Substitutions in a helical minibinder against a PAAR domain-containing protein

The starting design is a 75-residue minibinder that lays two helices against the strands and neighbouring loops of its target, a PAAR domain-containing protein. All structures and effects described here are computational predictions, with no experimental testing.

Target sequence: MKDATTGREVARLGDTTDHGGEVIEAAPNLTHQGIAVALDGHLVRCPKCGGDFPIIAASRRTHGGVRVAFIGDQTACGATLQQAA

Starting design: DNNFNAADREEMRRILARMAKTRRIIDRLRRKARREGLSGREQRVLAGFEKFFRKLLRDKRELHEEVERRAEDAG

A model of the two together, with the target as the first chain:
Amino acid sequence: MKDATTGREVARLGDTTDHGGEVIEAAPNLTHQGIAVALDGHLVRCPKCGGDFPIIAASRRTHGGVRVAFIGDQTACGATLQQAA
Amino acid sequence: DNNFNAADREEMRRILARMAKTRRIIDRLRRKARREGLSGREQRVLAGFEKFFRKLLRDKRELHEEVERRAEDAG
């Protein structure tokens, strides 16, 4: 599932950040290739910053009225979501 | 607002609920800060949720602006 404007993939549970963090919360009722999709406000655990931080999703695409997070979106600590290796 | 349709009202409800949840987290950390101070990690978490709250305020303003634009186009 890709953002039509940017071509970026959706962020999913377990995706990493450039801080070495990991998406730990996602929507259980929305999956992409069998993995739950992350939304705006879902938590990312960040070992660099020492806590869990919400995703700030910029896309206008929504699920149930909440913006879907995409690779390239940032968390509130400034980390950038990247696809899991 | 008289120009809000059913979908707008539902979206506003969601934004406000998320603001309330975020505000409770912020208030808890601010009370701790006043009572005993915050660790560096806790300060970063507080700042992060404050940033998210400001983003939710922007979402609220953008919804109001969109509704107003639609009303102007219809009028």

On binder helix 1, Arg14 hydrogen-bonds to the backbone of target Gly64, and Arg18 forms a salt bridge with target Asp40. On helix 2, Arg41 and Arg44 meet target Gly50 and Cys49, while Val45, Phe49, Lys51, Phe52 and Lys55 cover a surface that includes target Phe53, Pro54 and Ile56. Further along the binder, Asp59 and Glu62 pair with target Arg67. Each candidate is built from and compared with the current lead, initially the starting design. Residues belong to the binder unless marked as the target's.

Lys51Arg gives a much lower predicted affinity. The lysine lies against target Ile56, whereas the arginine candidate cannot be placed reliably on the target. Since the charge is unchanged, the broad guanidinium group may be a poor match for this nonpolar spot.

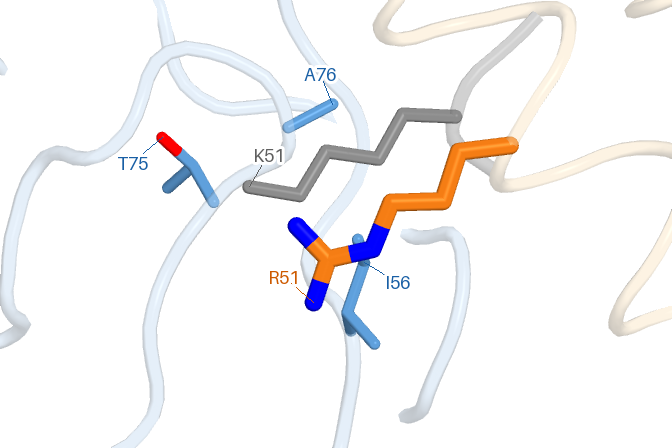
Lys51Arg near target Ile56, Thr75 and Ala76, with the old side chain in gray, the new one in orange and target residues in blue. Dashes in these pictures mark polar contacts in a single prediction; a bond that most other predictions lack is treated as absent in the text.

With Arg41Ser, the modelled interaction gets much stronger, and this candidate becomes the current lead. Serine keeps the contact with target Gly50, while Arg44 gains one with target Phe53 and Val45 with target Gly51. Glycines leave the target backbone exposed, and a small side chain opposite them probably lets the helix settle closer.

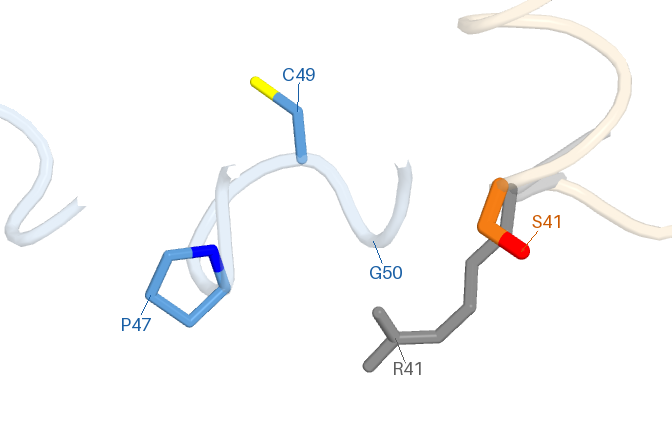
Arg41Ser beside target Pro47, Cys49 and Gly50.

Ser41Phe/Phe52Ile lowers predicted affinity sharply. In the current lead, Ser41 touches target Gly50 and Phe52 covers target Asp40, Gly41 and Pro54, but the candidate has no well-defined binding mode. Added bulk at 41, loss of the flat ring at 52, or both could be responsible.

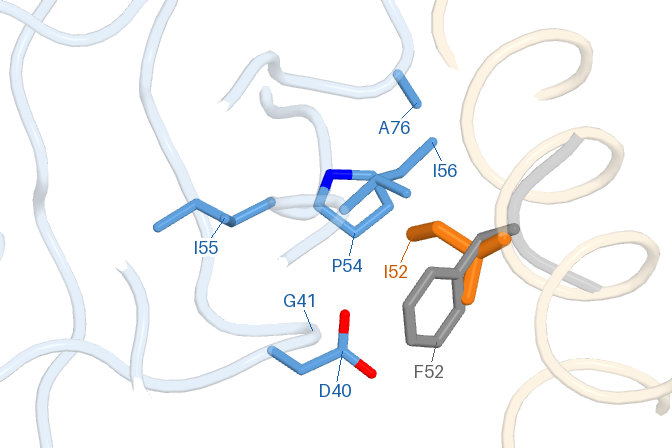
Phe52Ile, overlaid on the current lead's pose, with target Asp40, Gly41, Pro54 and Ile56.

For Arg18Ile/Asp59Gly, the modelled interaction is far weaker. No dependable complex emerges, and neither new residue can form the former salt bridges, from Arg18 to target Asp40 and from Asp59 to target Arg67. Glycine also tends to destabilize helices, although these possible costs cannot be separated.

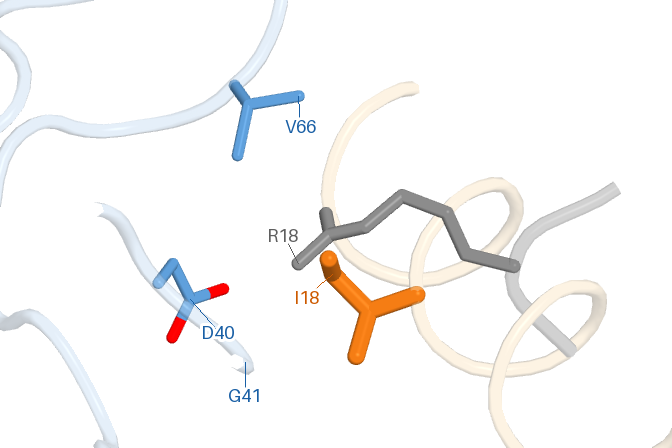
Arg18Ile with target Asp40, Gly41 and Val66.

Arg44Val/Asp59Gln has a far lower predicted affinity, and its position on the target is uncertain. Arg44 lies along target Cys49 and Phe53 and hydrogen-bonds to the cysteine's backbone. Valine may be too short to reach this patch, while glutamine at 59 gives up the charge that pairs with target Arg67. Either change could account for the loss.

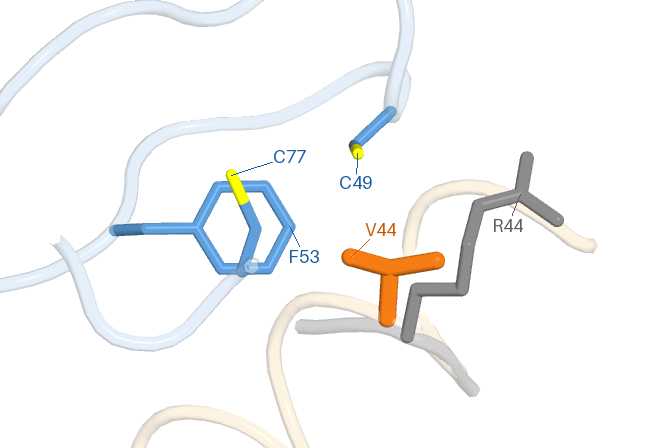
Arg44Val, overlaid on the current lead's pose, near target Cys49, Phe53 and Cys77.

Lys55Ile/Glu72Arg raises predicted affinity, and both substitutions are carried forward. Lys55 has a salt bridge with target Asp40 but also sits near the positive charge of target Arg67. Isoleucine drops both interactions and keeps the contact with target Ile56, a plausible advantage even though Arg58 now approaches target Arg67. Position 72 makes no lasting contact with either side chain, which points toward 55 without isolating its effect.

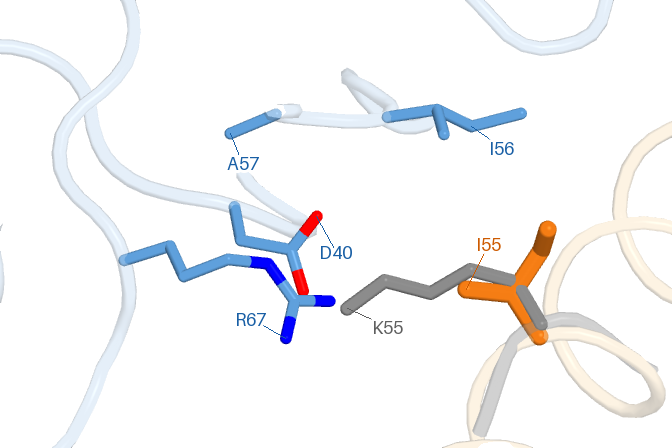
Lys55Ile among target Asp40, Ile56, Ala57 and Arg67.

Val45Trp makes the modelled interaction much weaker. Valine fits against target Gly51 and Phe53, whereas the tryptophan candidate finds no convincing placement. The large indole probably cannot fit where the helix runs so close to the target.

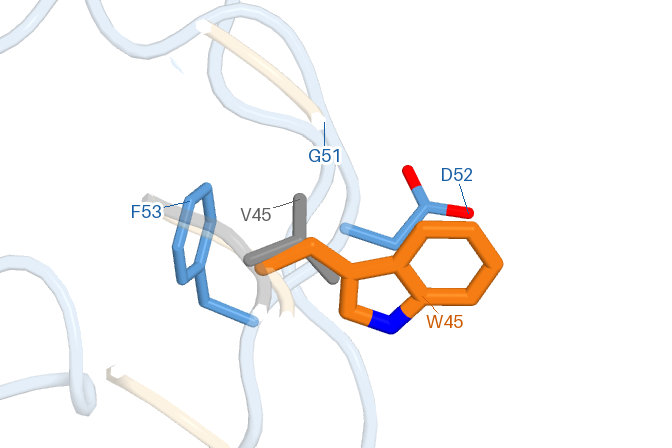
Val45Trp, overlaid on the current lead's pose, with target Gly51, Asp52 and Phe53.

Arg44Gln/Lys51Leu leaves predicted affinity about the same, so the current lead is retained. Glutamine still lies against target Cys49 and Phe53, and leucine takes over the contact with target Ile56. The hydrogen bond to the backbone of target Cys49 passes from position 44 to Ser41, which may compensate for the missing arginine.

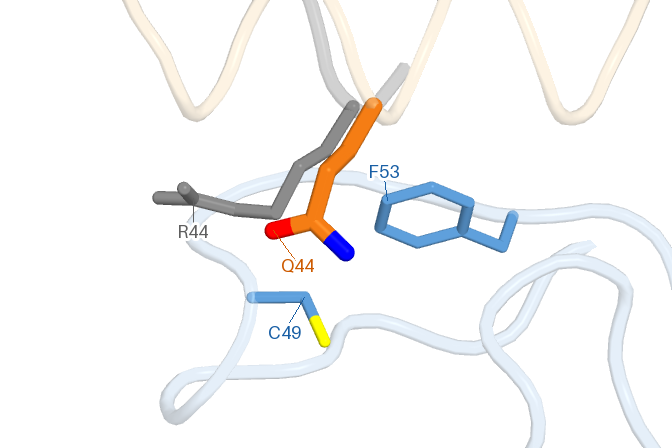
Arg44Gln beside target Cys49 and Phe53.

With Arg14Ala/Lys51Leu, predicted affinity is higher, and the pair enters the current lead. Alanine gives up the hydrogen bond to target Gly64 and rests on target Gly65, while Glu10 gains contact with target Gly64. Leu51 only grazes target Ile56 and Ala76, and Arg18 loses its hydrogen bond to the backbone of target Asp40. A small residue may suit the glycine loop, and removing a charge beside target Ile56 may help, but the contacts do not clearly explain the gain or assign it to either substitution.

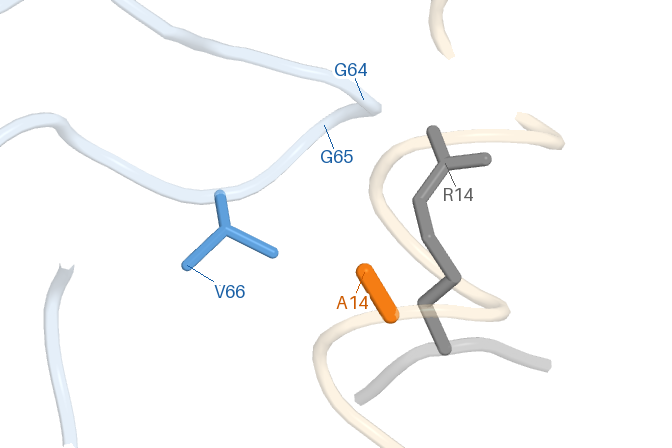
Arg14Ala facing target Gly64, Gly65 and Val66.

Glu10Tyr/Phe52Lys greatly weakens the modelled interaction, leaving no reliable docked arrangement. Tyrosine brings a bulky ring to where Glu10 meets target Gly64 and Gly65. Lysine puts a flexible, charged chain where Phe52 covers target Gly41 and Pro54. Both replacements of Phe52 so far accompany large losses, suggesting that its ring matters, though each comes with a second substitution.

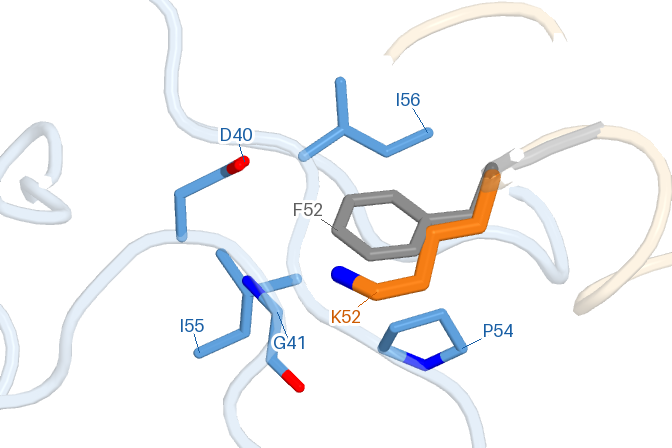
Phe52Lys, overlaid on the current lead's pose, near target Asp40, Gly41, Pro54 and Ile56.

For Ala14Leu/Val45Ile, predicted affinity is lower. Isoleucine keeps valine's contacts with target Gly51 and Phe53, but leucine only brushes the glycine loop on which alanine rests. Glu10 loses target Gly64, Lys21 loses its salt bridge with target Glu25, and Phe49 loses target Leu43. In exchange, Arg18 regains its backbone hydrogen bond and Leu51 meets target Ile56 more fully. Extra bulk at one or both sites appears to shift how the helices sit.

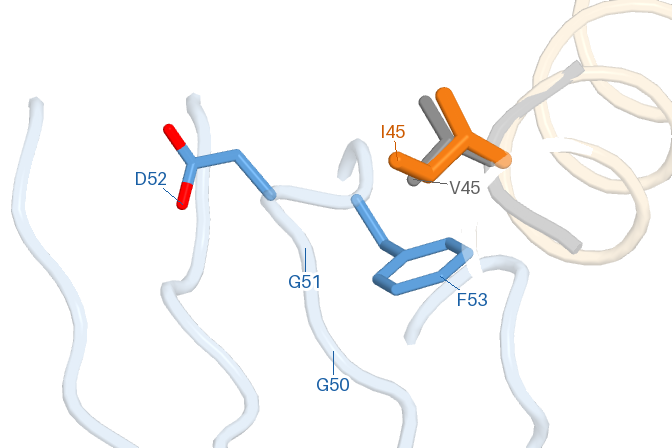
Val45Ile with target Gly50, Gly51, Asp52 and Phe53.

Arg18Lys has little effect on the modelled interaction and is not adopted. Lysine preserves the salt bridge with target Asp40 while losing arginine's contact with target Val66. The positive charge therefore seems to matter more here than the exact shape of the side chain.

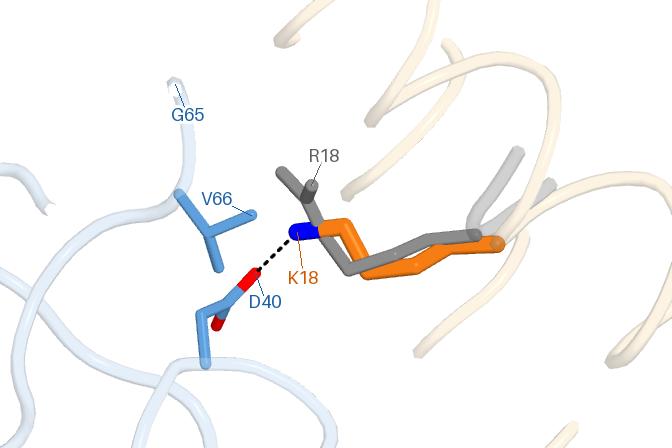
Arg18Lys near target Asp40, Gly65 and Val66.

Leu51Phe/Asp73Ala yields essentially unchanged predicted affinity, and the current lead stays. Phenylalanine lies against target Ile56, which leucine only skims, and position 73 has no steady contact before or after. The fuller contact at 51 brings no evident benefit.

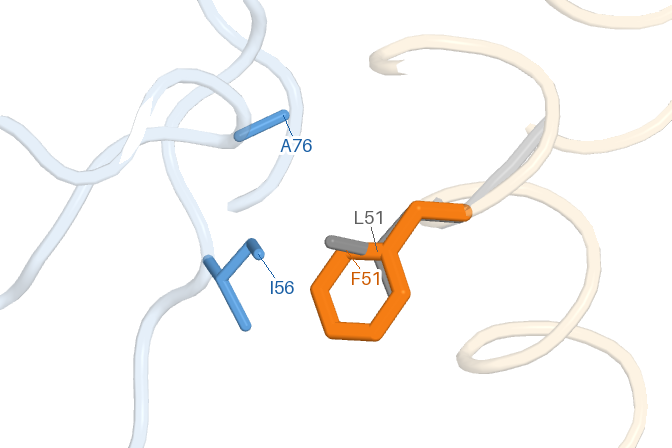
Leu51Phe beside target Ile56 and Ala76.

With Lys21His/Ile55Tyr, the modelled interaction is about as strong as before, and neither substitution is kept. Histidine loses the salt bridge with target Glu25. Tyrosine maintains the contact with target Ile56, and Leu51 now also rests on that residue. The salt bridge may be dispensable, or the added packing may offset its loss.

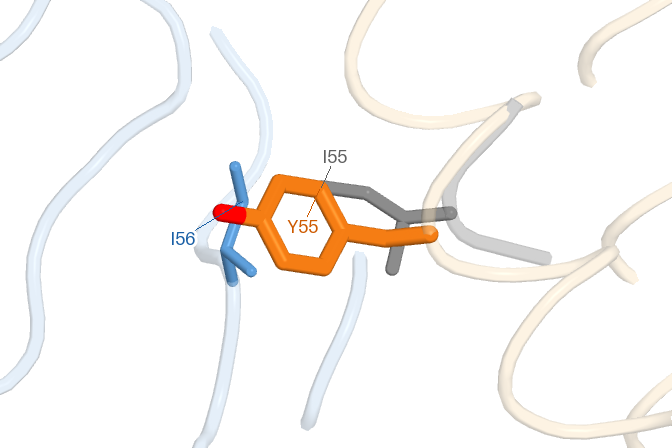
Ile55Tyr next to target Ile56.

Ser41Thr/Leu56Gln brings a much lower predicted affinity. Threonine still touches target Gly50, but Val45 loses the contact with target Gly51 that appeared with serine, so even an extra methyl group may hold the helix away. Leu56 makes only marginal contact with target Asp40, and glutamine makes no steady contact. A polar residue there could also disturb the binder's own packing, so the cause remains open.

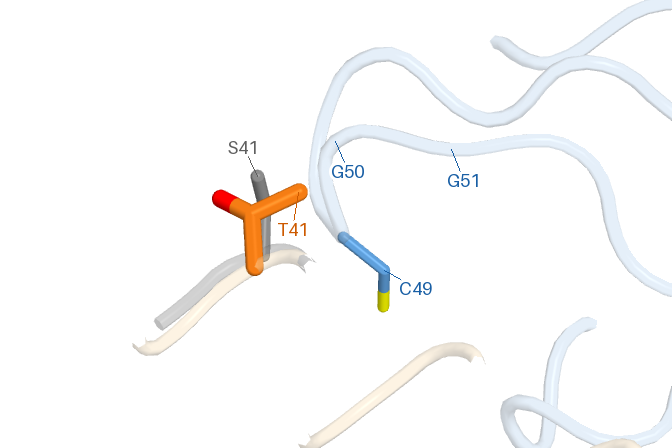
Ser41Thr facing target Cys49, Gly50 and Gly51.

Asp73Ala alone leaves predicted affinity much as it is and is not carried forward. Neither side chain makes a persistent contact with the target, consistent with a position outside the interface.

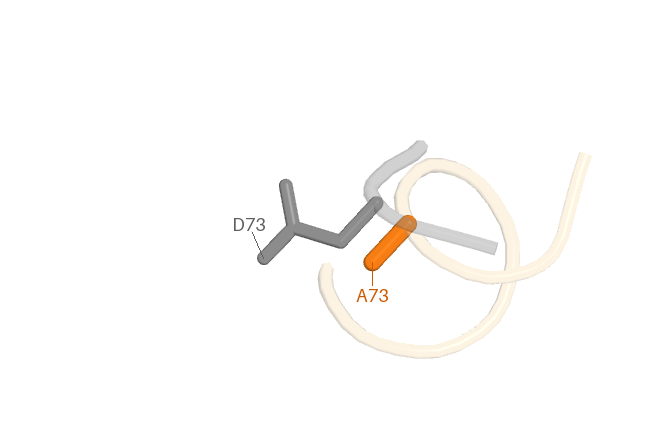
Asp73Ala, with no target residue near enough to be drawn.

The best design in the series carries Arg14Ala/Arg41Ser/Lys51Leu/Lys55Ile/Glu72Arg. Its predicted affinity is much higher than that of the starting design, and its interface is modelled with confidence.

Final design: DNNFNAADREEMRAILARMAKTRRIIDRLRRKARREGLSGSEQRVLAGFELFFRILLRDKRELHEEVERRARDAG

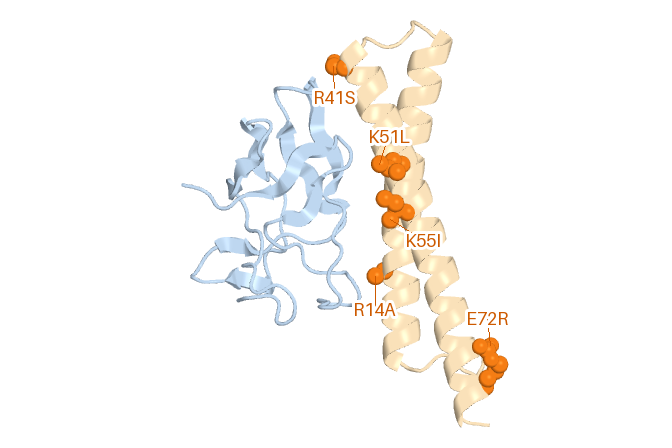
The whole final complex, with the target in pale blue, the binder in pale orange and side chains that differ from the start as orange spheres.

Against this target, the predictions favor small side chains opposite the exposed glycines. The clearest case is serine at 41, facing target Gly50. Valine at 45 suits target Gly51 and Phe53, and alanine at 14 appears to suit target Gly65, although the evidence at 14 comes only from paired substitutions. The nonpolar centre of the interface is carried by Phe49 on target Leu43 and Pro54, Phe52 on target Asp40, Gly41 and Pro54, and an uncharged residue at 55, isoleucine or tyrosine, on target Ile56. Leucine and phenylalanine serve about equally at 51.

Around that centre, the favored designs keep arginine or lysine at 18 for target Asp40, a long polar side chain at 44 for target Cys49 and Phe53, and aspartate at 59 for target Arg67. The predictions argue most directly against arginine at 41 or 51 and tryptophan at 45. Less directly, paired substitutions caution against enlarging Ser41 or Ala14, replacing the ring of Phe52, placing valine at 44, or removing the charges at 18 and 59.